The target, an HTH arsR-type domain-containing protein: MTGGKKNPGVQKTAKTAVRGAKRQKQDALTVARAGLPDDETLYSLAEFFNLFGDTTRVKILCALFRSELCVGDIAELLNLTQSAASHQLRMLRNGKLVKFRREGKTVYYSLDDAHVVSIIGQGMNHVTE

The starting minibinder, 63 residues long: SEREIRAFLRFVRAMLEEMARLLRQVVEALEEDPERAERLEEQLQSLGRKASREVVAFARSQQ

Computed backbone of the complex, before any changes:
Amino acid sequence: MTGGKKNPGVQKTAKTAVRGAKRQKQDALTVARAGLPDDETLYSLAEFFNLFGDTTRVKILCALFRSELCVGDIAELLNLTQSAASHQLRMLRNGKLVKFRREGKTVYYSLDDAHVVSIIGQGMNHVTE
Amino acid sequence: SEREIRAFLRFVRAMLEEMARLLRQVVEALEEDPERAERLEEQLQSLGRKASREVVAFARSQQ
Repeated sequence: MTGGKKNPGVQKTAKTAVRGAKRQKQDALTVARAGLPDDETLYSLAEFFNLFGDTTRVKILCALFRSELCVGDIAELLNLTQSAASHQLRMLRNGKLVKFRREGKTVYYSLDDAHVVSIIGQGMNHVTE
Repeated sequence: SEREIRAFLRFVRAMLEEMARLLRQVVEALEEDPERAERLEEQLQSLGRKASREVVAFARSQQ
């Protein structure tokens, strides 16, 4: 249902007497928005903060400060099922707070210090990510 | 507004700095003061929840 004709005529709006003040305000807002991360980065930042918004995930991260742990160790330490521990570790890995390595049949998790330092240790004038 | 954007960026920076401080303090407390470590872990959890909510709220306000 596409009714109506397009009017391709170019319309130029005449300048107004108050345009200078409006442009100054618009220029300042434009500069501020240029310094703002885009929506994708903002939602990634919110996701990063949310990884710390659960006591179980915080306890896992703190346990990994001391040593590498496999899923079974983490489950036992925190009184979780293996599937619950695996779920939390998957969330932390997807959020790049932990990494893993294989040794034989066992998978060991550790802190991803490079990403943690990159995000948290850069607490300067800039929003990361 | 410009003021709101700058305030938001200062807020995010403050949250990242506080998070880094809390993490270092948890590591320092883990073996010698487990009760303090637990309190710091709870502060870190509270900070993460708060910061996440504020970032989402700000992102939506810019739509």

The site was a mostly helical, largely hydrophobic surface, and the binder lay across it with two helices. Binder helix 1 ran from target A28 and L36, past F49 and F52, to C62 and F65. Helix 2 came back over target V58 and G53 toward A46 and L42. All of these interfaces were computer models, and every effect on binding was predicted from them rather than measured. Each edit was made in the binder, on the best design up to that point, which I call the parent sequence.

## Design 1: A51->V

A51->V, in helix 2, was predicted to weaken binding greatly. The alanine had rested against target F49, and with valine the binder could no longer be placed reliably. Valine is wider and branches next to the backbone, so it may have crowded the ring or strained the helix. The starting design remained the parent sequence.

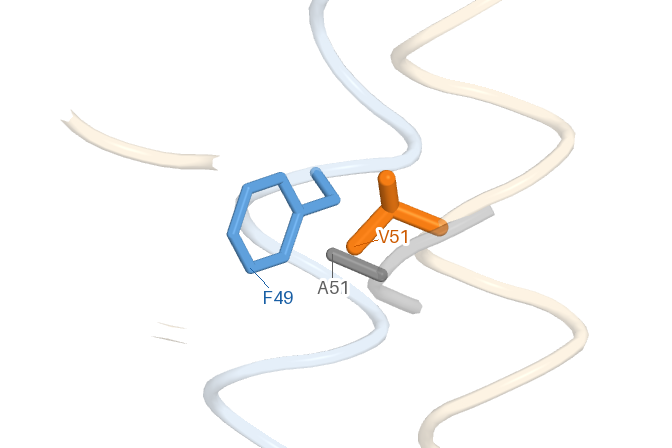
Binder A51->V beside target F49, with the old side chain in gray, the new one in orange and the target in blue. Only one of the repeated predictions is pictured each time, with dashes for its possible hydrogen bonds; some don't hold up in repeat predictions, and the text doesn't count them.

## Design 2: L30->E

The helix 1 edit L30->E was computed to be unfavorable and was dropped. Leucine and glutamate both only grazed target C62 and R66. Elsewhere, binder Q45 gained a hydrogen bond to target T55, while binder E2, I5 and M19 lost contact with target A28, R33 and F48, respectively. That suggested a shift along the helix, although the contacts at position 30 did not explain it.

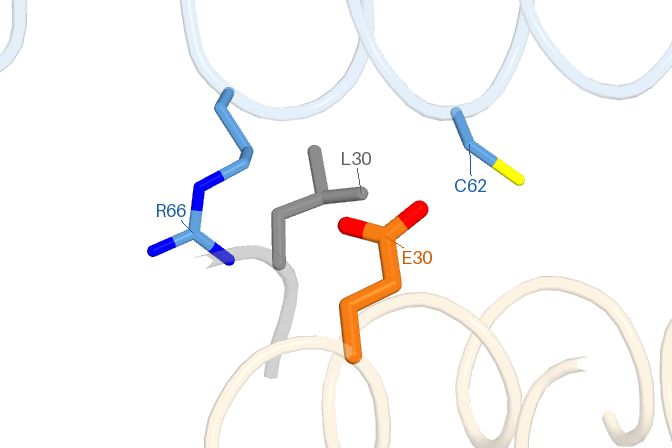
Binder L30->E with target C62 and R66.

## Design 3: L23->M and E41->K

With L23->M in helix 1 and E41->K in helix 2, predicted binding was weaker. The leucine had packed against target F65, whereas methionine only brushed target F52, L61 and C62. Lysine kept the glutamate's contact with target V58 and also reached C62. Looser packing or a positive charge near target K59 could have been responsible, but the pair did not separate these effects. Neither edit was kept.

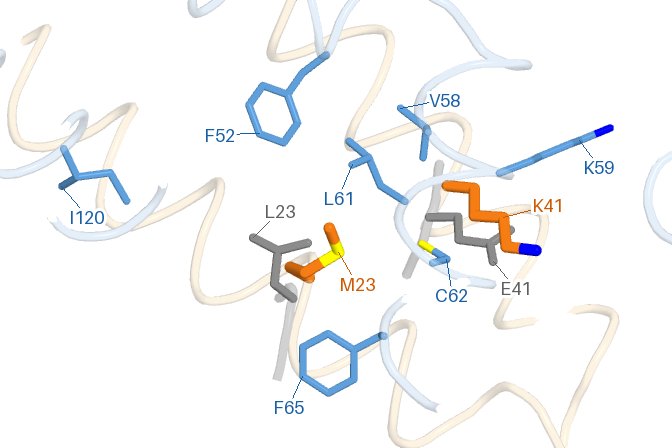
Binder L23->M and E41->K among target F52, V58, K59, L61, C62 and F65.

## Design 4: I5->R and L44->K

The design carrying I5->R and L44->K was predicted to bind far worse and was discarded. Early in helix 1, I5 had touched target A32, R33 and L36, and in helix 2, L44 had lain against target F52 and V58. No dependable complex emerged after the edits. Both put a charge where a hydrocarbon side chain had packed, so the cost of stripping water from those charges was a likely cause, though neither could be blamed individually.

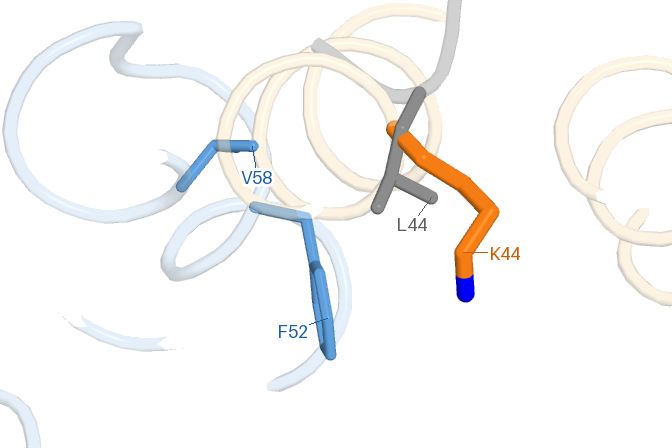
Binder L44->K, laid onto the earlier design's pose, with target F52 and V58.

## Design 5: E41->D

E41->D made predicted binding much weaker, so the glutamate stayed. It had leaned on target V58, and the aspartate version had no well-defined position on the target. Since the edit preserved the charge and removed just one methylene, reach may have mattered, as may aspartate's poorer fit in a helix. The old contact alone hardly accounted for so large an effect.

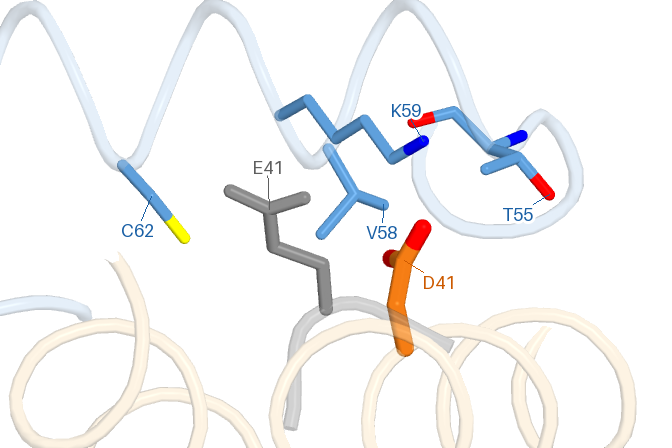
Binder E41->D near target T55, V58, K59 and C62.

## Design 6: S52->G

In helix 2, S52->G was computed to be strongly unfavorable. Serine had hydrogen-bonded to the backbone of target A46 and fitted against F49 and N50, while the glycine design docked only uncertainly. Glycine has no hydroxyl to offer and also makes a helix more flexible, and either could have contributed. The parent sequence kept its serine.

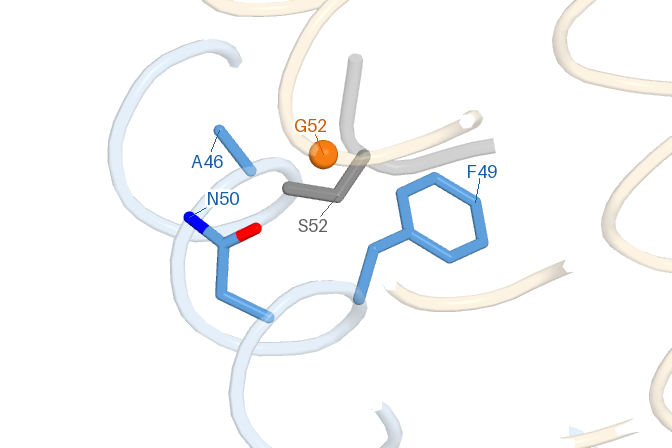
Binder S52->G with target A46, F49 and N50.

## Design 7: R49->E

The charge reversal R49->E was predicted to weaken binding and was not adopted. From helix 2, the arginine had touched target G53 and hydrogen-bonded to its backbone. The modelled arrangement with glutamate was too uncertain to read contacts from. Glutamate cannot donate a hydrogen bond to a backbone carbonyl, and its negative charge may have been poorly suited to a spot near target D54.

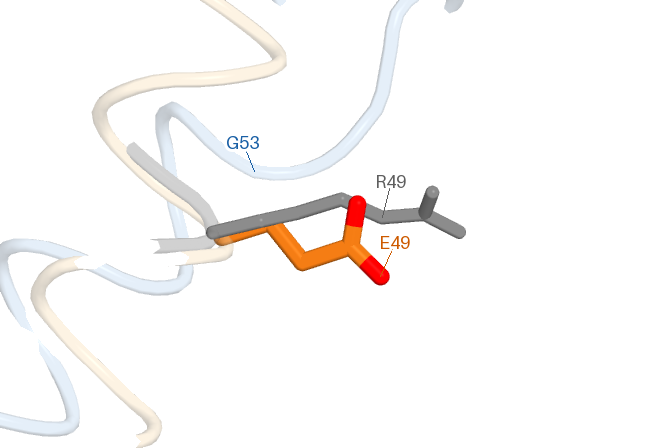
Binder R49->E next to target G53.

## Design 8: E41->Y and R49->Q

Predicted binding was far weaker when E41->Y was combined with R49->Q. The original residues had held helix 2 against target V58 and G53, and no convincing binding mode replaced that arrangement. Tyrosine put a bulky ring in place of a flexible acid, and glutamine had neither arginine's length nor its charge. Either might have done the damage, and both were left behind.

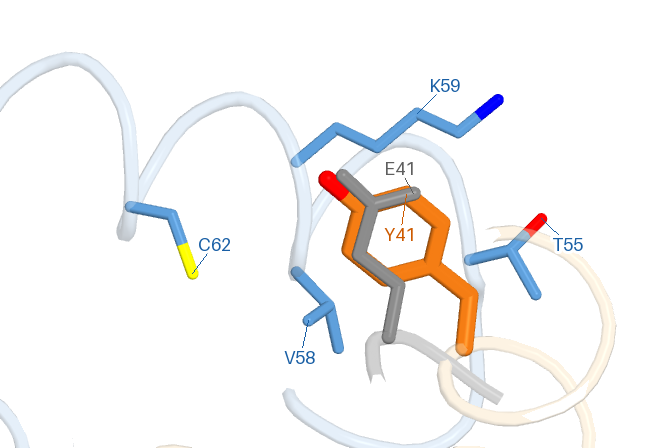
Binder E41->Y with target T55, V58, K59 and C62.

## Design 9: M19->L

M19->L, midway along helix 1, was predicted to strengthen binding. Methionine had contacted the target's aromatic cluster of F48, F49 and F52, and leucine retained F48 and F52. The gain therefore did not come from reaching more residues. Leucine is less flexible and favors helices, so it may have settled against the rings at a lower cost in side-chain freedom. This design became the parent sequence.

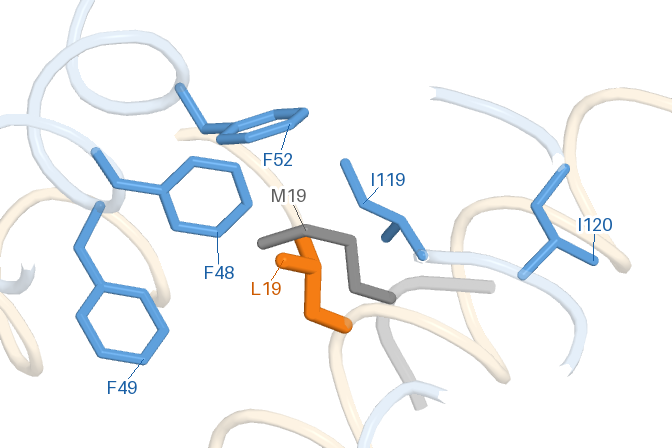
Binder M19->L among target F48, F49, F52, I119 and I120.

## Design 10: F8->I and L23->F

Together, the helix 1 edits F8->I and L23->F were computed to be favorable. F8 had covered target L36 and L42, but isoleucine only skimmed L36. Binder L23 touched target F52 in this parent sequence, whereas phenylalanine spread across target L61, C62, F65 and I120. Binder L19 also traded target F48 for F49. A broad ring filling a hydrophobic patch seemed the likelier source of the gain, though this design alone could not show that. Both edits were carried forward.

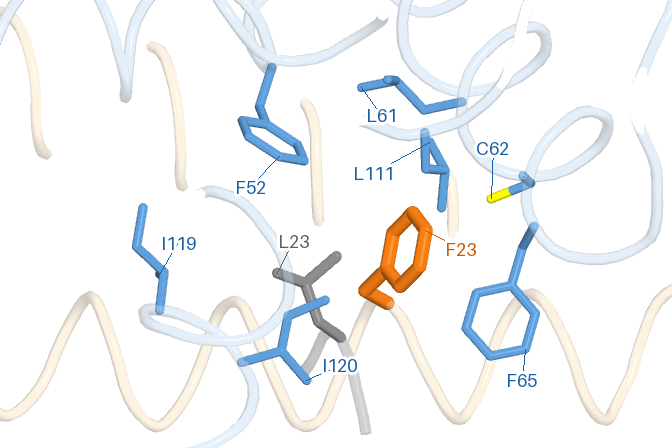
Binder L23->F with target F52, L61, C62, F65 and I120.

## Design 11: Q45->V

With Q45->V in helix 2, the binder was predicted to bind better. Glutamine had lain along target G53, D54 and T55. Valine stayed on G53 and D54 but exchanged T55 for target V58. A compact nonpolar side chain probably suited that neighbor better than a polar amide, extending the packing already provided by binder L44. The edit joined the parent sequence.

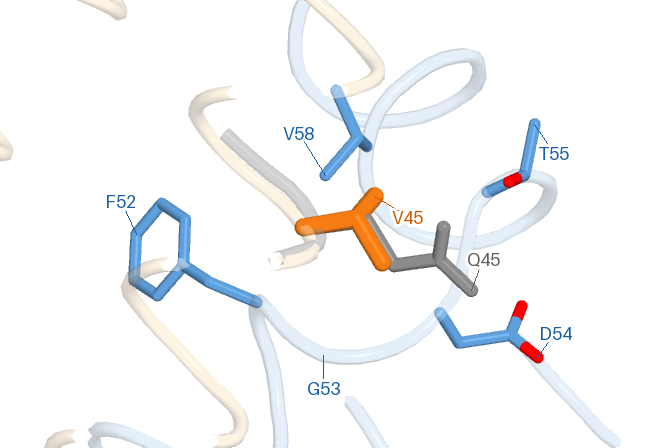
Binder Q45->V beside target F52, G53, D54, T55 and V58.

## Design 12: F23->L

The reversion F23->L gave weaker predicted binding. Phenylalanine had engaged target L61, C62 and F65, while leucine reached F52 and F65. Nearby contacts rearranged too, with binder V27 losing target C62 and binder L30 and E41 picking it up. Because binder I8 was unchanged, this comparison isolated position 23 and supported a benefit from the larger ring. F23 was retained.

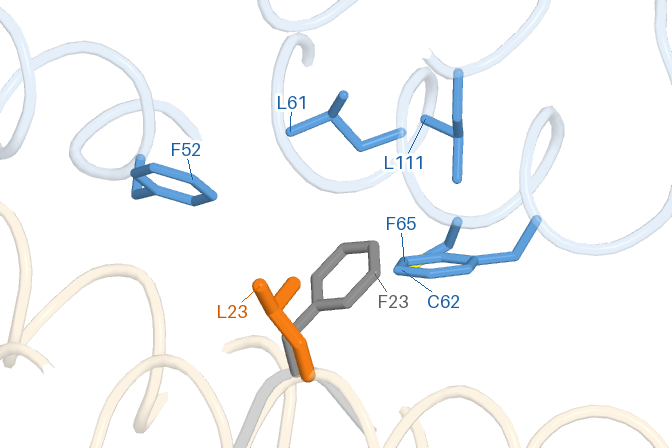
Binder F23->L with target F52, L61, C62, F65 and L111.

## Design 13: F23->A

F23->A was computed to be unfavorable. Alanine made no persistent contact with the target, giving up the ring's packing against L61, C62 and F65. Binder L9 gained a contact with target L36, which evidently did not compensate. As with leucine, the smaller side chain seemed to leave the patch underfilled, and the parent sequence stood.

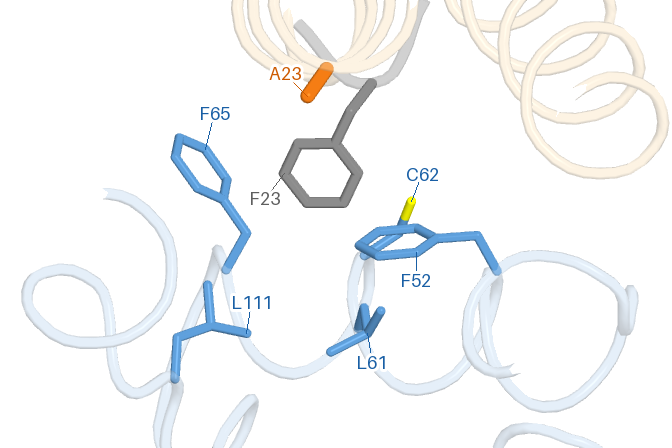
Binder F23->A with target F52, L61, C62, F65 and L111.

## Design 14: G48->A and R49->K

The adjacent helix 2 edits G48->A and R49->K left predicted binding about the same. Glycine had been in only faint contact with target F49, N50, F52 and G53, and alanine's methyl group settled against F52. Lysine still touched target G53 but lacked arginine's backbone hydrogen bond, and binder E38 gained a salt bridge to target K59. Gains and losses may have cancelled, or each edit may have mattered little. Neither was carried forward.

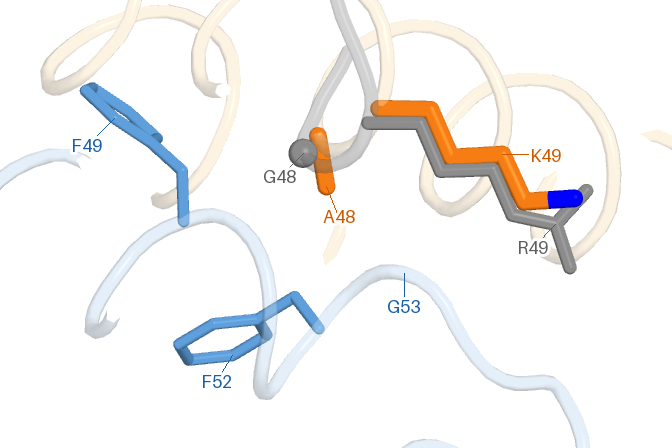
Binder G48->A and R49->K near target F49, F52 and G53.

## Design 15: R13->D

R13->D was computed to be roughly neutral. This helix 1 arginine had touched target M124 in the starting design, but it had no consistent partner in the parent sequence, and aspartate found none either. A side chain facing mostly water would explain why even a charge reversal was tolerated. The parent sequence was unchanged.

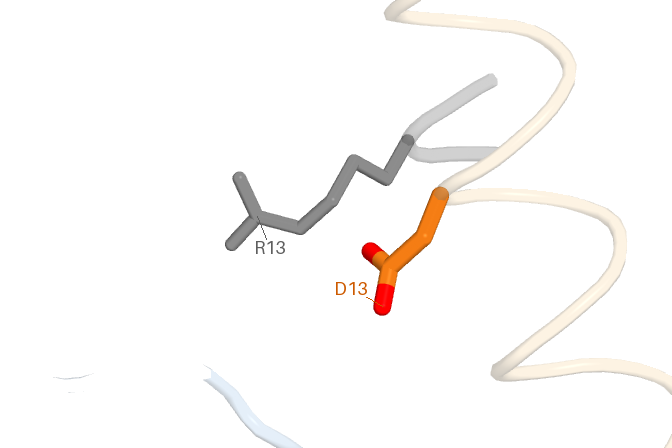
Binder R13->D, with no target residue close enough to be drawn.

## Design 16: E41->A

E41->A was predicted to weaken binding. In this parent sequence, the glutamate both lay against target V58 and formed a salt bridge with target K59. Alanine made only glancing contact with target T55 and V58. Binder E38 took over the pairing with K59, among other small shifts, without making up the difference. Glutamate probably offered a useful combination of length and charge, consistent with the earlier aspartate result, and it was kept.

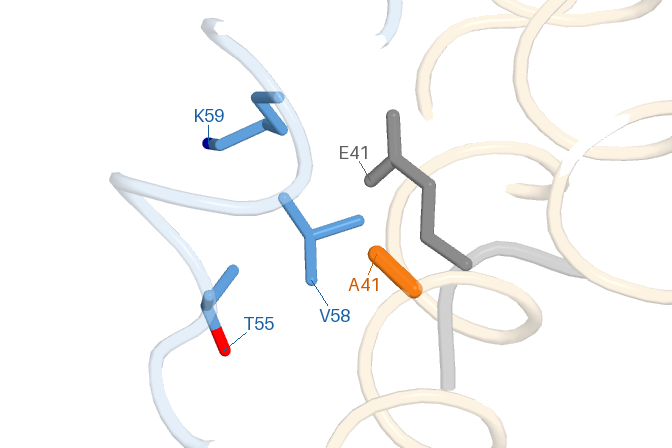
Binder E41->A with target T55, V58 and K59.

## Design 17: V12->I

Predicted binding hardly changed with V12->I in helix 1. Valine had contacted target L45 and F49, while isoleucine held only L45, and binder F23 picked up target F52. The position apparently had room for either branched hydrophobic residue, with no clear return on the extra carbon. Valine stayed in the parent sequence.

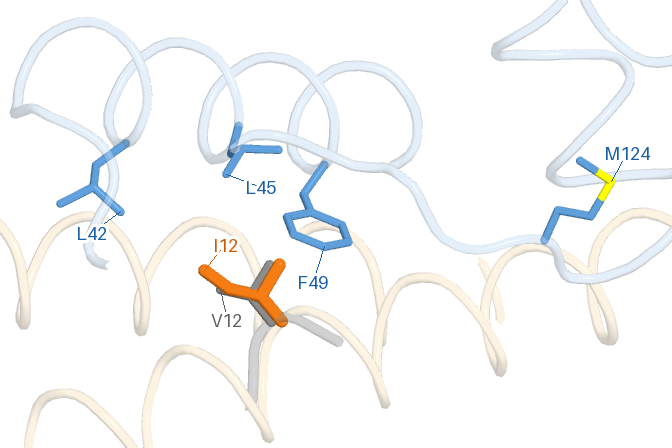
Binder V12->I among target L42, L45, F49 and M124.

## Design 18: R24->I

The R24->I design was predicted to bind about as well as the parent sequence. The helix 1 arginine had no lasting target contact, whereas isoleucine reached target F65, and binder V56 also met target Y43. The contacts did not explain why this added packing brought no benefit. The edit was not taken up.

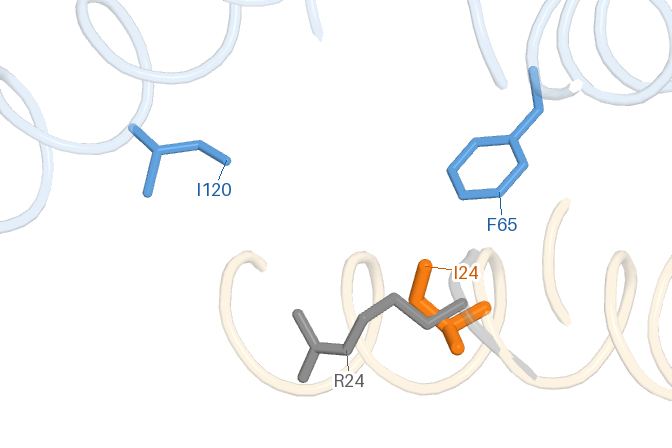
Binder R24->I near target F65 and I120.

## Design 19: E41->P and A51->E

Pairing E41->P with A51->E was computed to be highly unfavorable. E41 had engaged target V58 and K59, and A51 had sat against target F49, but the edited binder had no trustworthy placement. Proline could have distorted helix 2 as well as removing the salt bridge, and the new glutamate could have forced bulk and charge against an aromatic ring. Their shares could not be separated, and neither was kept.

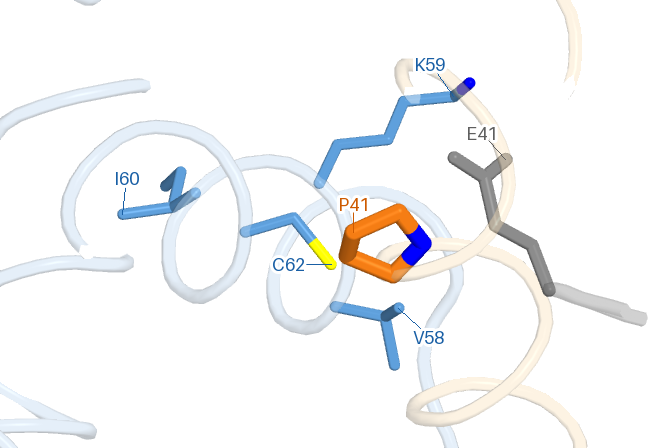
Binder E41->P, laid onto the earlier design's pose, with target V58, K59, I60 and C62.

## The best design and what the predictions favored

The best sequence overall came from design 11: SEREIRAILRFVRAMLEELARLFRQVVEALEEDPERAERLEEQLVSLGRKASREVVAFARSQQ

It carried F8->I, M19->L, L23->F and Q45->V. It was predicted to bind far better than the starting design, and its interface was modelled with confidence.

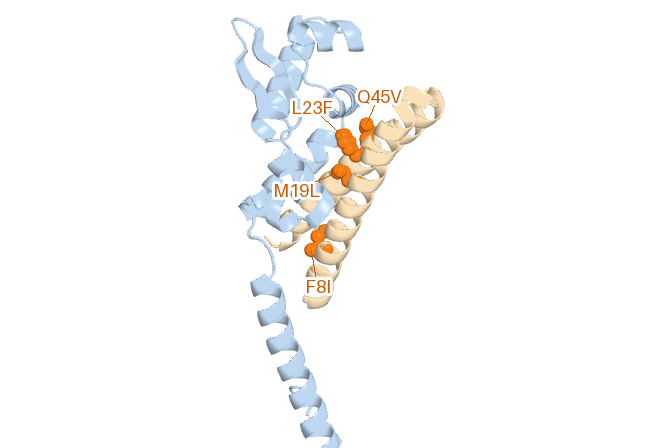
The whole final complex, with the target in pale blue, the binder in pale orange and side chains that differ from the start as orange spheres.

On binder helix 1, the predictions favored a hydrophobic face with side chains sized to the target. That meant leucine over methionine at position 19, against target F49 and F52, and phenylalanine over smaller residues at position 23, against target L61, C62 and F65. Binder M15, L16, A20, V26 and V27 filled out this face but were never varied. Position 12 accepted valine or isoleucine, positions 13 and 24 tolerated the edits tried, and F8->I was never tested alone.

On binder helix 2, they favored glutamate at 41 for target V58 and K59, valine at 45 near target V58, a small alanine at 51 against target F49, and serine at 52 for the backbone of target A46. Position 49 appeared to suit a long, positively charged side chain, although lysine was tried only alongside G48->A.

The predictions argued against shrinking binder F23 or E41, enlarging A51, replacing S52 with glycine, or putting glutamate at 30 or 49. On the less direct evidence of paired edits, they also argued against charges at the hydrophobic positions 5 and 44 and against proline at 41.